# Side-chain changes in a minibinder against acylphosphatase

The target was acylphosphatase from *Mycobacteroides abscessus*.

Target sequence: MSPEVRLSAWVHGHVQGVGFRWWVRSRALELGLTGYAANTRDGRVHVVARGTQVACEQLLATLNGGETPGRVDLVVDSWHEPGEPISGFSER

Starting binder: EEVYRFRVNGRLSEETMERILEILEEDLKAGRFTLKGGPQSYEADRDDFLNELREFFKRRLKENQ

Structure prediction before any mutation:
Amino acid sequence: MSPEVRLSAWVHGHVQGVGFRWWVRSRALELGLTGYAANTRDGRVHVVARGTQVACEQLLATLNGGETPGRVDLVVDSWHEPGEPISGFSER
Amino acid sequence: EEVYRFRVNGRLSEETMERILEILEEDLKAGRFTLKGGPQSYEADRDDFLNELREFFKRRLKENQ
Repeated sequence: MSPEVRLSAWVHGHVQGVGFRWWVRSRALELGLTGYAANTRDGRVHVVARGTQVACEQLLATLNGGETPGRVDLVVDSWHEPGEPISGFSER
Repeated sequence: EEVYRFRVNGRLSEETMERILEILEEDLKAGRFTLKGGPQSYEADRDDFLNELREFFKRRLKENQ
């Protein structure tokens, strides 16, 4: 089995109130990822995804791919050990 | 080893770049990049990242002239 990782992506842009978290969740579920997409008070969305590195990289590429709701200006990503298991993929 | 990367999508105004740097600097001061390692290692990685982003934004501004 491929080892799991955890992707942390901070997404800057016009990404709150435009269906962005729903869109991210939909893509993550198609990729078999668990985690969440959370609005933060500074206007960003924090995306945390747990799964294989290939699936997480595909999600990250989707965030940068120009097909999201709203407008993505900058994505800052970092990669970590998987941590505690997460059930499902939620909007927060 | 943690690696922070970034991808800028499209052209950003100087004002938007400044706001992004302000937000990320606030993350650093508030310790919101507390993922792994000790405080010393964590702070050094964040400072290097912010410096790289500042230099990237300077280059993008010159290219837009």

All structures and binding effects here were computed predictions, and none was measured experimentally.

## Mutant 1

Thr16→Lys and Arg19→Leu, in the binder's first helix, were predicted to weaken binding relative to the starting design. Thr16 had grazed target Asp73, and Arg19 had hydrogen-bonded to the backbone of target Asp42, which a leucine side chain cannot do. The mutant could not be placed reliably, and the start remained the running best.

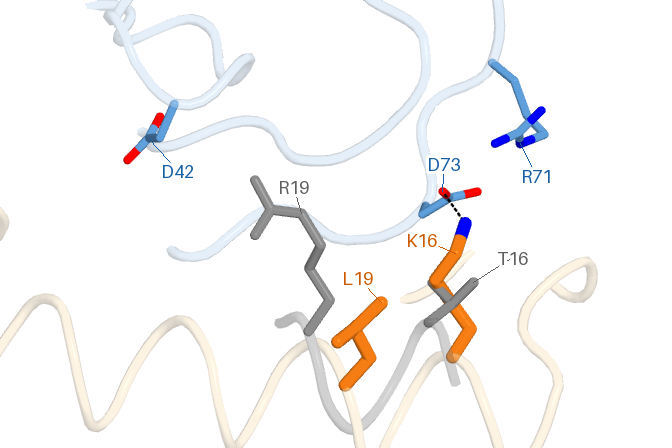
Thr16→Lys and Arg19→Leu near target Asp42, Arg71 and Asp73, with old side chains gray, new ones orange and target residues blue. Throughout, dashed lines are the polar contacts of just the one model drawn; a bond that most other predictions lack is treated as absent in the text.

## Mutant 2

With Glu2→Asp near the N-terminus and Ile23→Gln in the first helix, the modelled interaction got weaker. Glu2 had only brushed target Trp79 and His80, whereas Ile23 had rested against target His12, Asp42 and Arg44. Polar glutamine may have suited that packing role less well, though the new pose was uncertain.

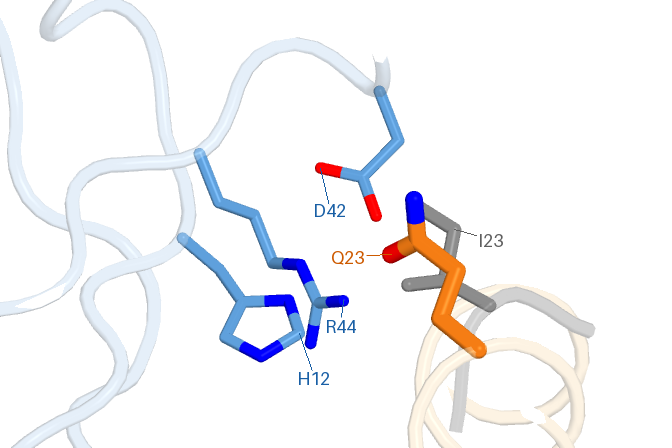
Ile23→Gln beside target His12, Asp42 and Arg44.

## Mutant 3

Glu2→Asp, paired with Arg5→Lys in the binder's strand, gave a poorer predicted binder. Arg5 had held target Asp77 through backbone hydrogen bonding and a salt bridge. Lysine kept the charge but lacked arginine's broad guanidinium group, a possible cost that could not be checked without a dependable pose.

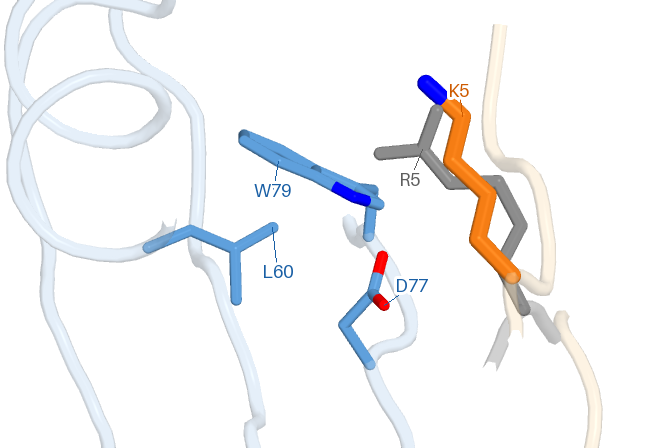
Arg5→Lys with target Leu60, Asp77 and Trp79.

## Mutant 4

Val3→Ile in the N-terminal loop and Ile23→Met left predicted binding about the same. Val3 had lain at the fringe of target Asp77 and Ser78. Both replacements stayed hydrophobic, perhaps explaining the tolerance, but their contacts were unresolved. Neither was kept.

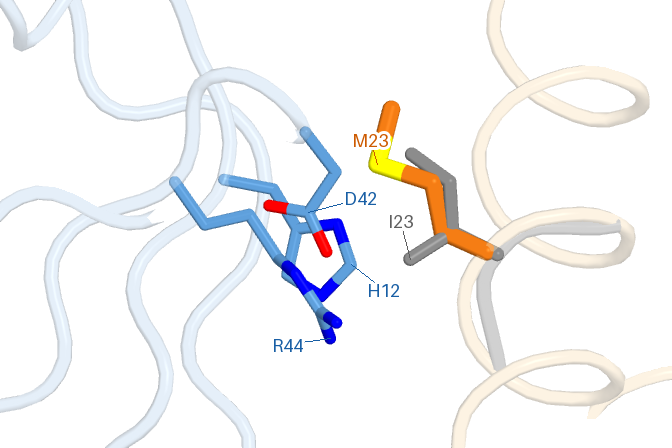
Ile23→Met beside target His12, Asp42 and Arg44.

## Mutant 5

The predicted effect of Glu2→Pro with Val8→His was negative. Val8, in the strand, had made glancing contact with target Asp73 and Leu74. A larger, polar ring may have fitted poorly there, although no clear binding arrangement emerged and the proline could also have contributed.

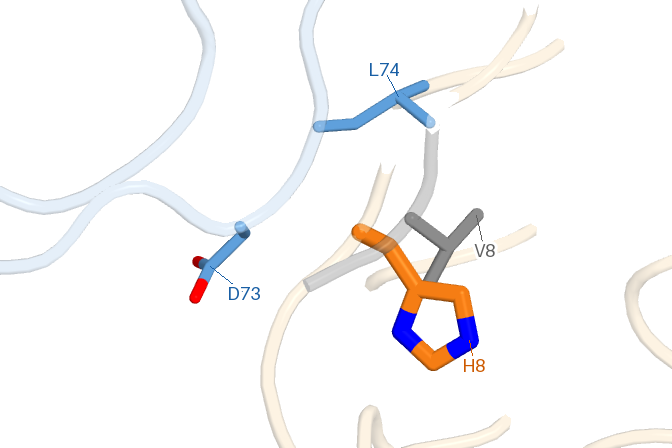
Val8→His near target Asp73 and Leu74.

## Mutant 6

The mutant carrying Tyr4→Asn in the strand and Leu24→Thr in the first helix was predicted to bind worse. Tyr4 had leaned on target Ser78, and Leu24 on target His12. The smaller, polar replacements offered less packing surface, a plausible cause, though their placement was unreliable.

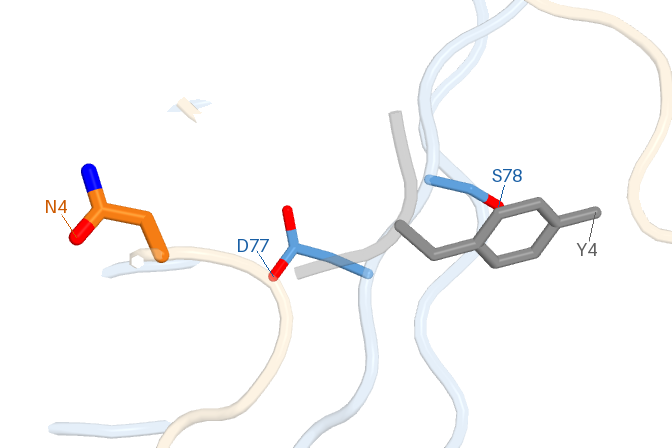
Tyr4→Asn near target Asp77 and Ser78, with the mutant laid onto the earlier design's pose.

## Mutant 7

Val8→Ala and the loop change Thr34→Glu were predicted to strengthen binding. Ala8 skimmed target Asp73 and Leu74 as valine had. Thr34 had made no lasting contact, while Glu34 just reached target Arg6 and His80, bringing negative charge toward the arginine. Binder Phe57 also settled against target Leu74. The pair was carried forward as the running best.

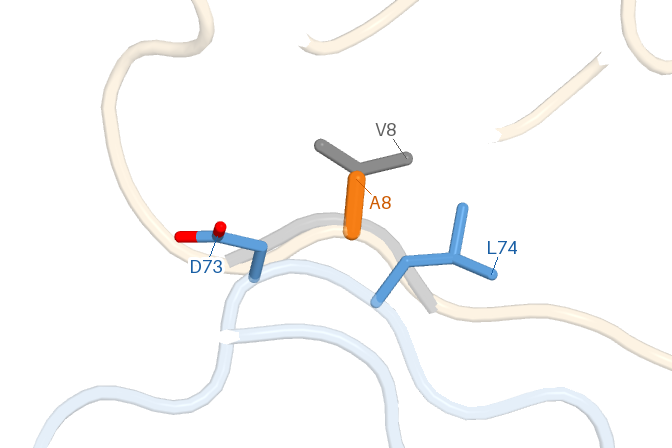
Val8→Ala near target Asp73 and Leu74.

## Mutant 8

Val3→Asn with the strand change Arg7→His produced a far better predicted binder. Where valine had only grazed the target, Asn3 hydrogen-bonded to the backbone of target Trp79 through both its main chain and its side chain, apparently extending the strand pairing. His7 preserved arginine's packing against target Asn64 and its backbone bonding with target Val75.

Binder Phe33 gained contact with target Trp10 and Val76, and binder Phe56 met target Leu74 as binder Phe6 left it. Both changes joined the running best, with their separate contributions unknown.

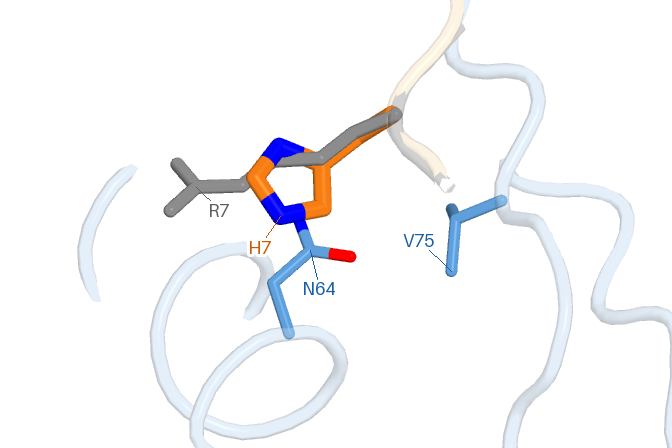
Arg7→His beside target Asn64 and Val75.

## Mutant 9

Ala8→Phe and Ile20→Leu, the latter in the first helix, made the modelled interaction much weaker. Ile20 had fitted against target His12 and Leu74, and leucine's different branching may have disturbed that fit. Phenylalanine may also have crowded position 8. No trustworthy pose was available to distinguish these explanations.

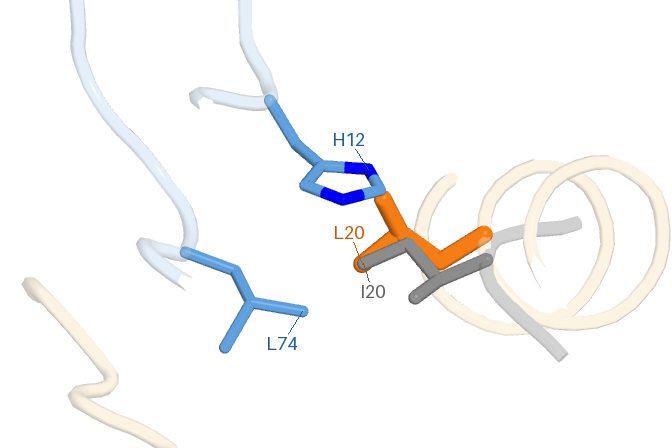
Ile20→Leu beside target His12 and Leu74.

## Mutant 10

Ala8→Leu with the loop change Leu12→Phe was predicted to bind far worse. Leu8 pressed against target Leu74 more closely than alanine had, and Phe12 retained packing on target Asp73. However, binder Asn3 lost its bonds to target Trp79, and binder Leu24 left target His12. Added bulk may have shifted the binder, consistent with every enlargement at position 8 appearing in a poorer predicted binder.

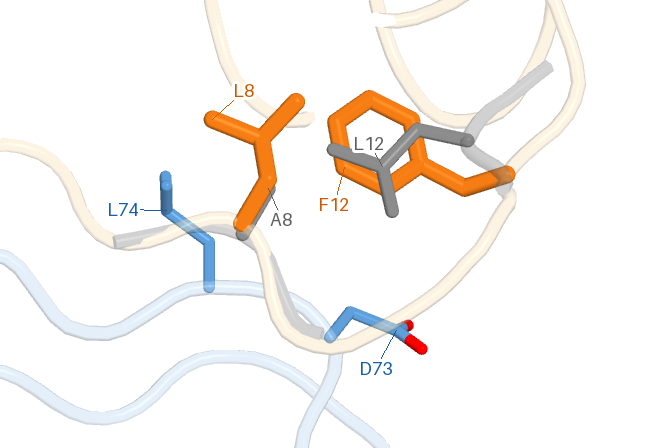
Ala8→Leu and Leu12→Phe near target Asp73 and Leu74.

## Mutant 11

The loop changes Asn9→Tyr and Arg32→Ala had a strongly negative predicted effect. Asn9 had sat against target Val72 and bonded backbone to backbone with target Asp73, a site where tyrosine may have been too large. Alanine removed Arg32's like-charge pairing with target Arg44, but no net benefit followed. The mutant's position on the target remained uncertain.

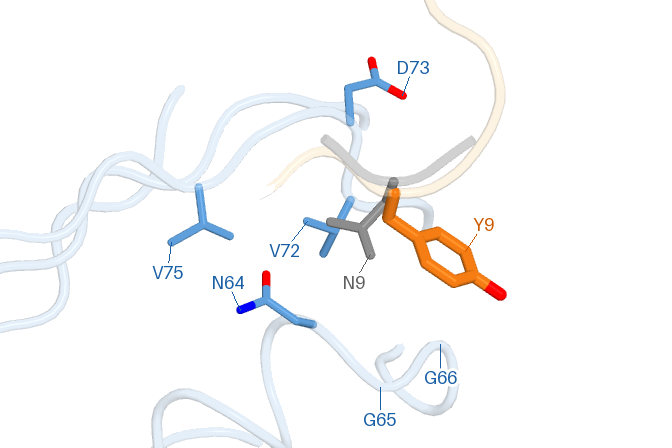
Asn9→Tyr among target Asn64, Gly65, Gly66, Val72, Asp73 and Val75.

## Mutant 12

Asn3→Thr and Arg54→Lys, in the second helix, were predicted to weaken binding greatly. Thr3 made no persistent contact, forfeiting the bonds to target Trp79, and position 54 stayed off the interface with either residue. Binder Arg5 also lost a salt bridge to target Glu57, while binder Asn9 and Ile23 lost packing on target Val72 and His12, respectively. This suggested that the asparagine at position 3 had helped seat the whole strand.

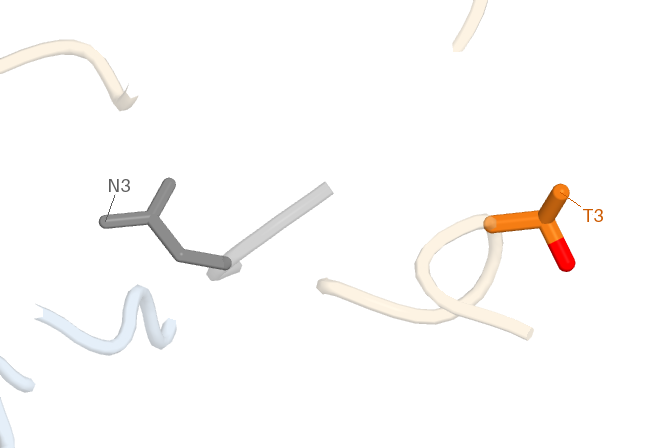
Asn3→Thr, with the old binder laid onto the new pose and no target residue close enough to draw.

## Mutant 13

Leu24→Phe with Glu34→Thr gave a much poorer predicted binder. Phe24 spread beyond target His12 to Trp10 and Val76, but binder Ile23 lost its own contact with that histidine. Glu34 had by then formed a salt bridge with target Arg6 and lain against target His80, whereas threonine kept only a faint touch on His80. The lost charge pair, crowding by the ring, or both could have outweighed the wider packing.

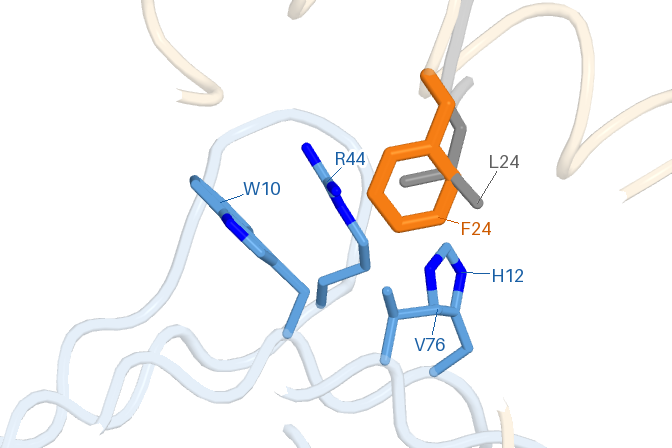
Leu24→Phe with target Trp10, His12, Arg44 and Val76.

## Mutant 14

With Arg32→Phe and the second-helix change Phe57→Leu, the modelled interaction weakened. Neither new residue held the target, so both the like-charge approach to target Arg44 and a light touch on target Leu74 disappeared. Despite new contacts elsewhere, binder Phe33 came away from target Trp10 and Val76, and binder Leu24 from target His12. Arg32 may have supported its loop despite its charge.

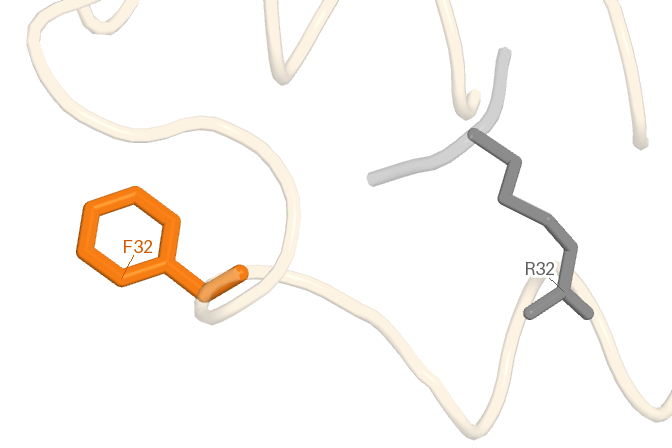
Arg32→Phe, with the old binder laid onto the new pose and no target residue within drawing range.

## Mutant 15

Leu24→Asp and the loop change Phe33→Glu were predicted to bind far worse as a pair. Asp24 gained a hydrogen bond to target His12 and a salt bridge to target Arg44. Glu33, however, abandoned target Trp10 and Val76, and binder Glu34 lost target Arg6 and His80. The new polar bonds apparently could not compensate for stripping nonpolar cover from this patch and loosening the loop.

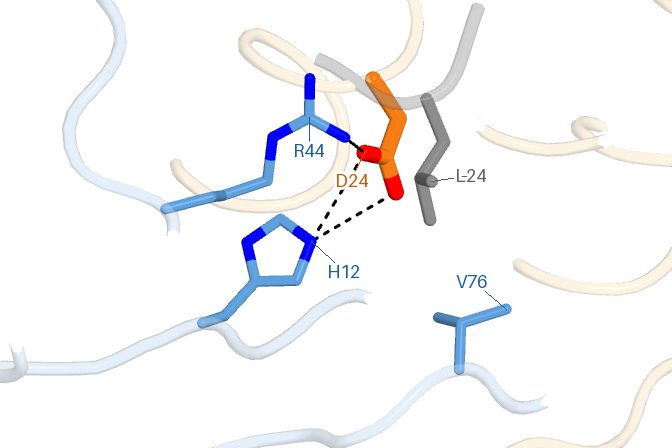
Leu24→Asp near target His12, Arg44 and Val76.

## Mutant 16

Leu24→Met and Asn64→Gln, in the binder's second helix, had a positive predicted effect. Met24 kept contact with target His12 and reached target Val76, plausibly because its flexible, nonpolar chain could extend without a ring's bulk. Binder Ile23 added contact with target Asp42, and binder Phe33 with target Ser78. Binder position 64 stayed clear of the target, making methionine the likelier, though unproven, cause. This became the running best.

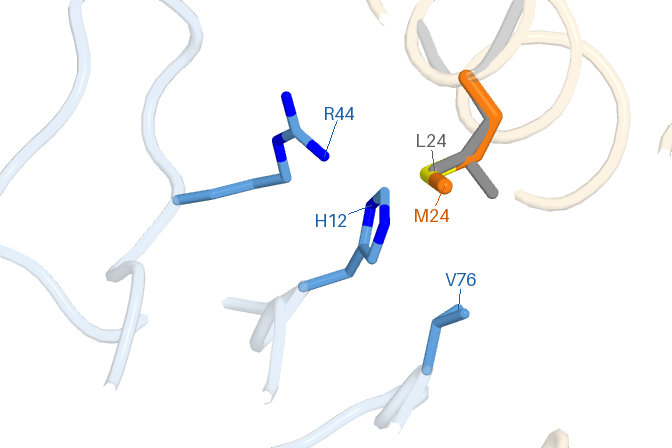
Leu24→Met with target His12, Arg44 and Val76.

## Mutant 17

Glu1→Ser at the N-terminus and Glu63→Ala in the second helix made little difference to predicted binding. Neither position engaged the target before or after, although binder Phe33 slipped off target Ser78. The running best was retained.

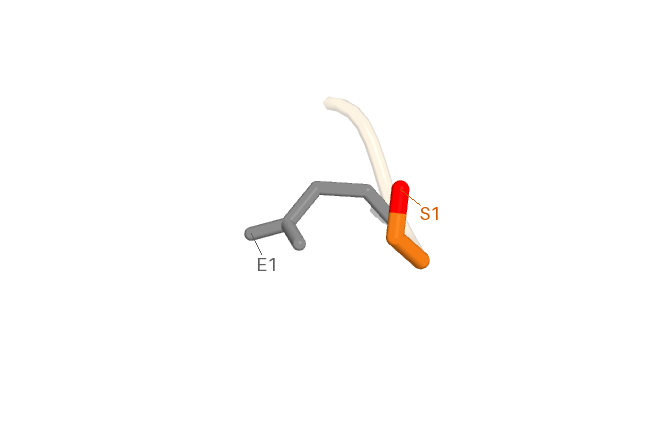
Glu1→Ser, with no target residue near enough to draw.

## Mutant 18

For Glu14→Pro and Ile23→Met, both in the first helix, the predicted effect was roughly neutral. Position 14 remained away from the target. Met23 kept packing on target Asp42 and Arg44 but lost target His12, while binder Asp27 gained contact with target Trp10. Methionine again seemed tolerated, but the changes were not adopted.

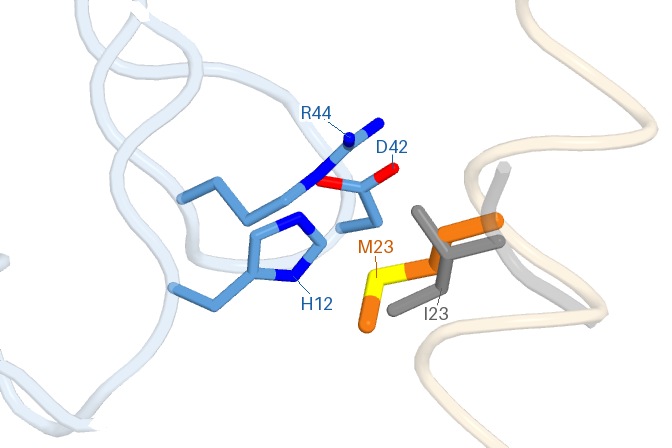
Ile23→Met near target His12, Asp42 and Arg44.

## Mutant 19

Arg5→Pro and the second-helix change Phe49→Trp yielded a far poorer predicted binder. Trp49 rested on target Val76 as phenylalanine had. Pro5 retained packing and backbone bonding with target Asp77 but gave up the salt bridges to target Glu57 and Asp77. Binder Asn3 and Tyr4 also released target Trp79 and Ser78, respectively. Proline lacks both charge and a backbone NH, and probably loosened this end of the strand.

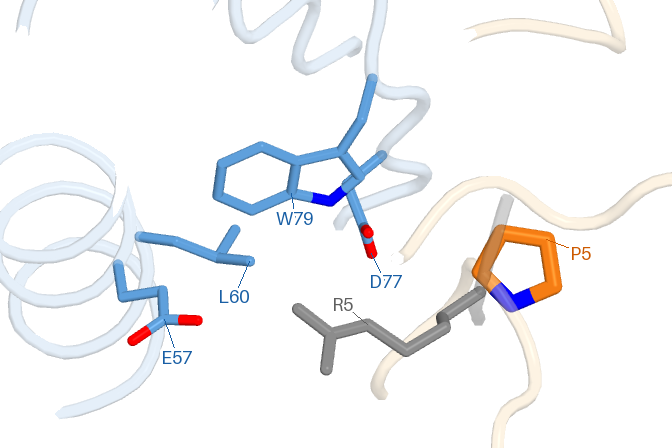
Arg5→Pro with target Glu57, Leu60, Asp77 and Trp79.

## What the predictions favored

The overall best was mutant 16, which carried Val3→Asn, Arg7→His, Val8→Ala, Leu24→Met, Thr34→Glu and Asn64→Gln. It was predicted to bind far better than the start, with a confidently modelled interface.

Final binder: EENYRFHANGRLSEETMERILEIMEEDLKAGRFELKGGPQSYEADRDDFLNELREFFKRRLKEQQ

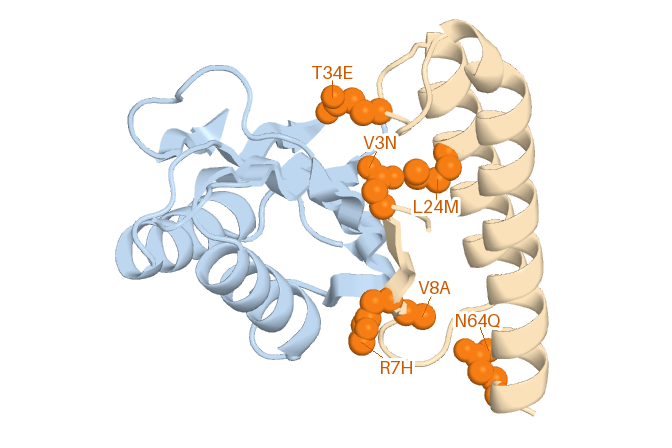
The whole final complex, with the target pale blue, the binder pale orange and side chains that differ from the start as orange spheres.

Because changes came in pairs, preferences at single positions were inferences. The predictions favored a binder strand paired along target Asp73, Val75, Asp77 and Trp79 through binder positions 9, 7, 5 and 3. The preferred side chains were asparagine at 3 for the target backbone, arginine at 5 for target Glu57 and Asp77, histidine at 7 against target Asn64, a small residue at 8 and a compact asparagine at 9.

Beside the strand, the models favored nonpolar cover over target Trp10, His12, Leu74 and Val76. This came from binder Ile20, isoleucine or methionine at 23, flexible Met24 and aromatic Phe33, supported by Phe6, Phe49, Phe56 and Phe57. At the edges, binder Glu34 and Asp27 complemented target Arg6 and Arg44, respectively.

The predictions argued against bulk at binder positions 8 and 9, replacing Arg5 or Arg32, and polar residues at 23, 24 or 33. An extra local contact was not enough when strand pairing or neighboring packing was lost with it.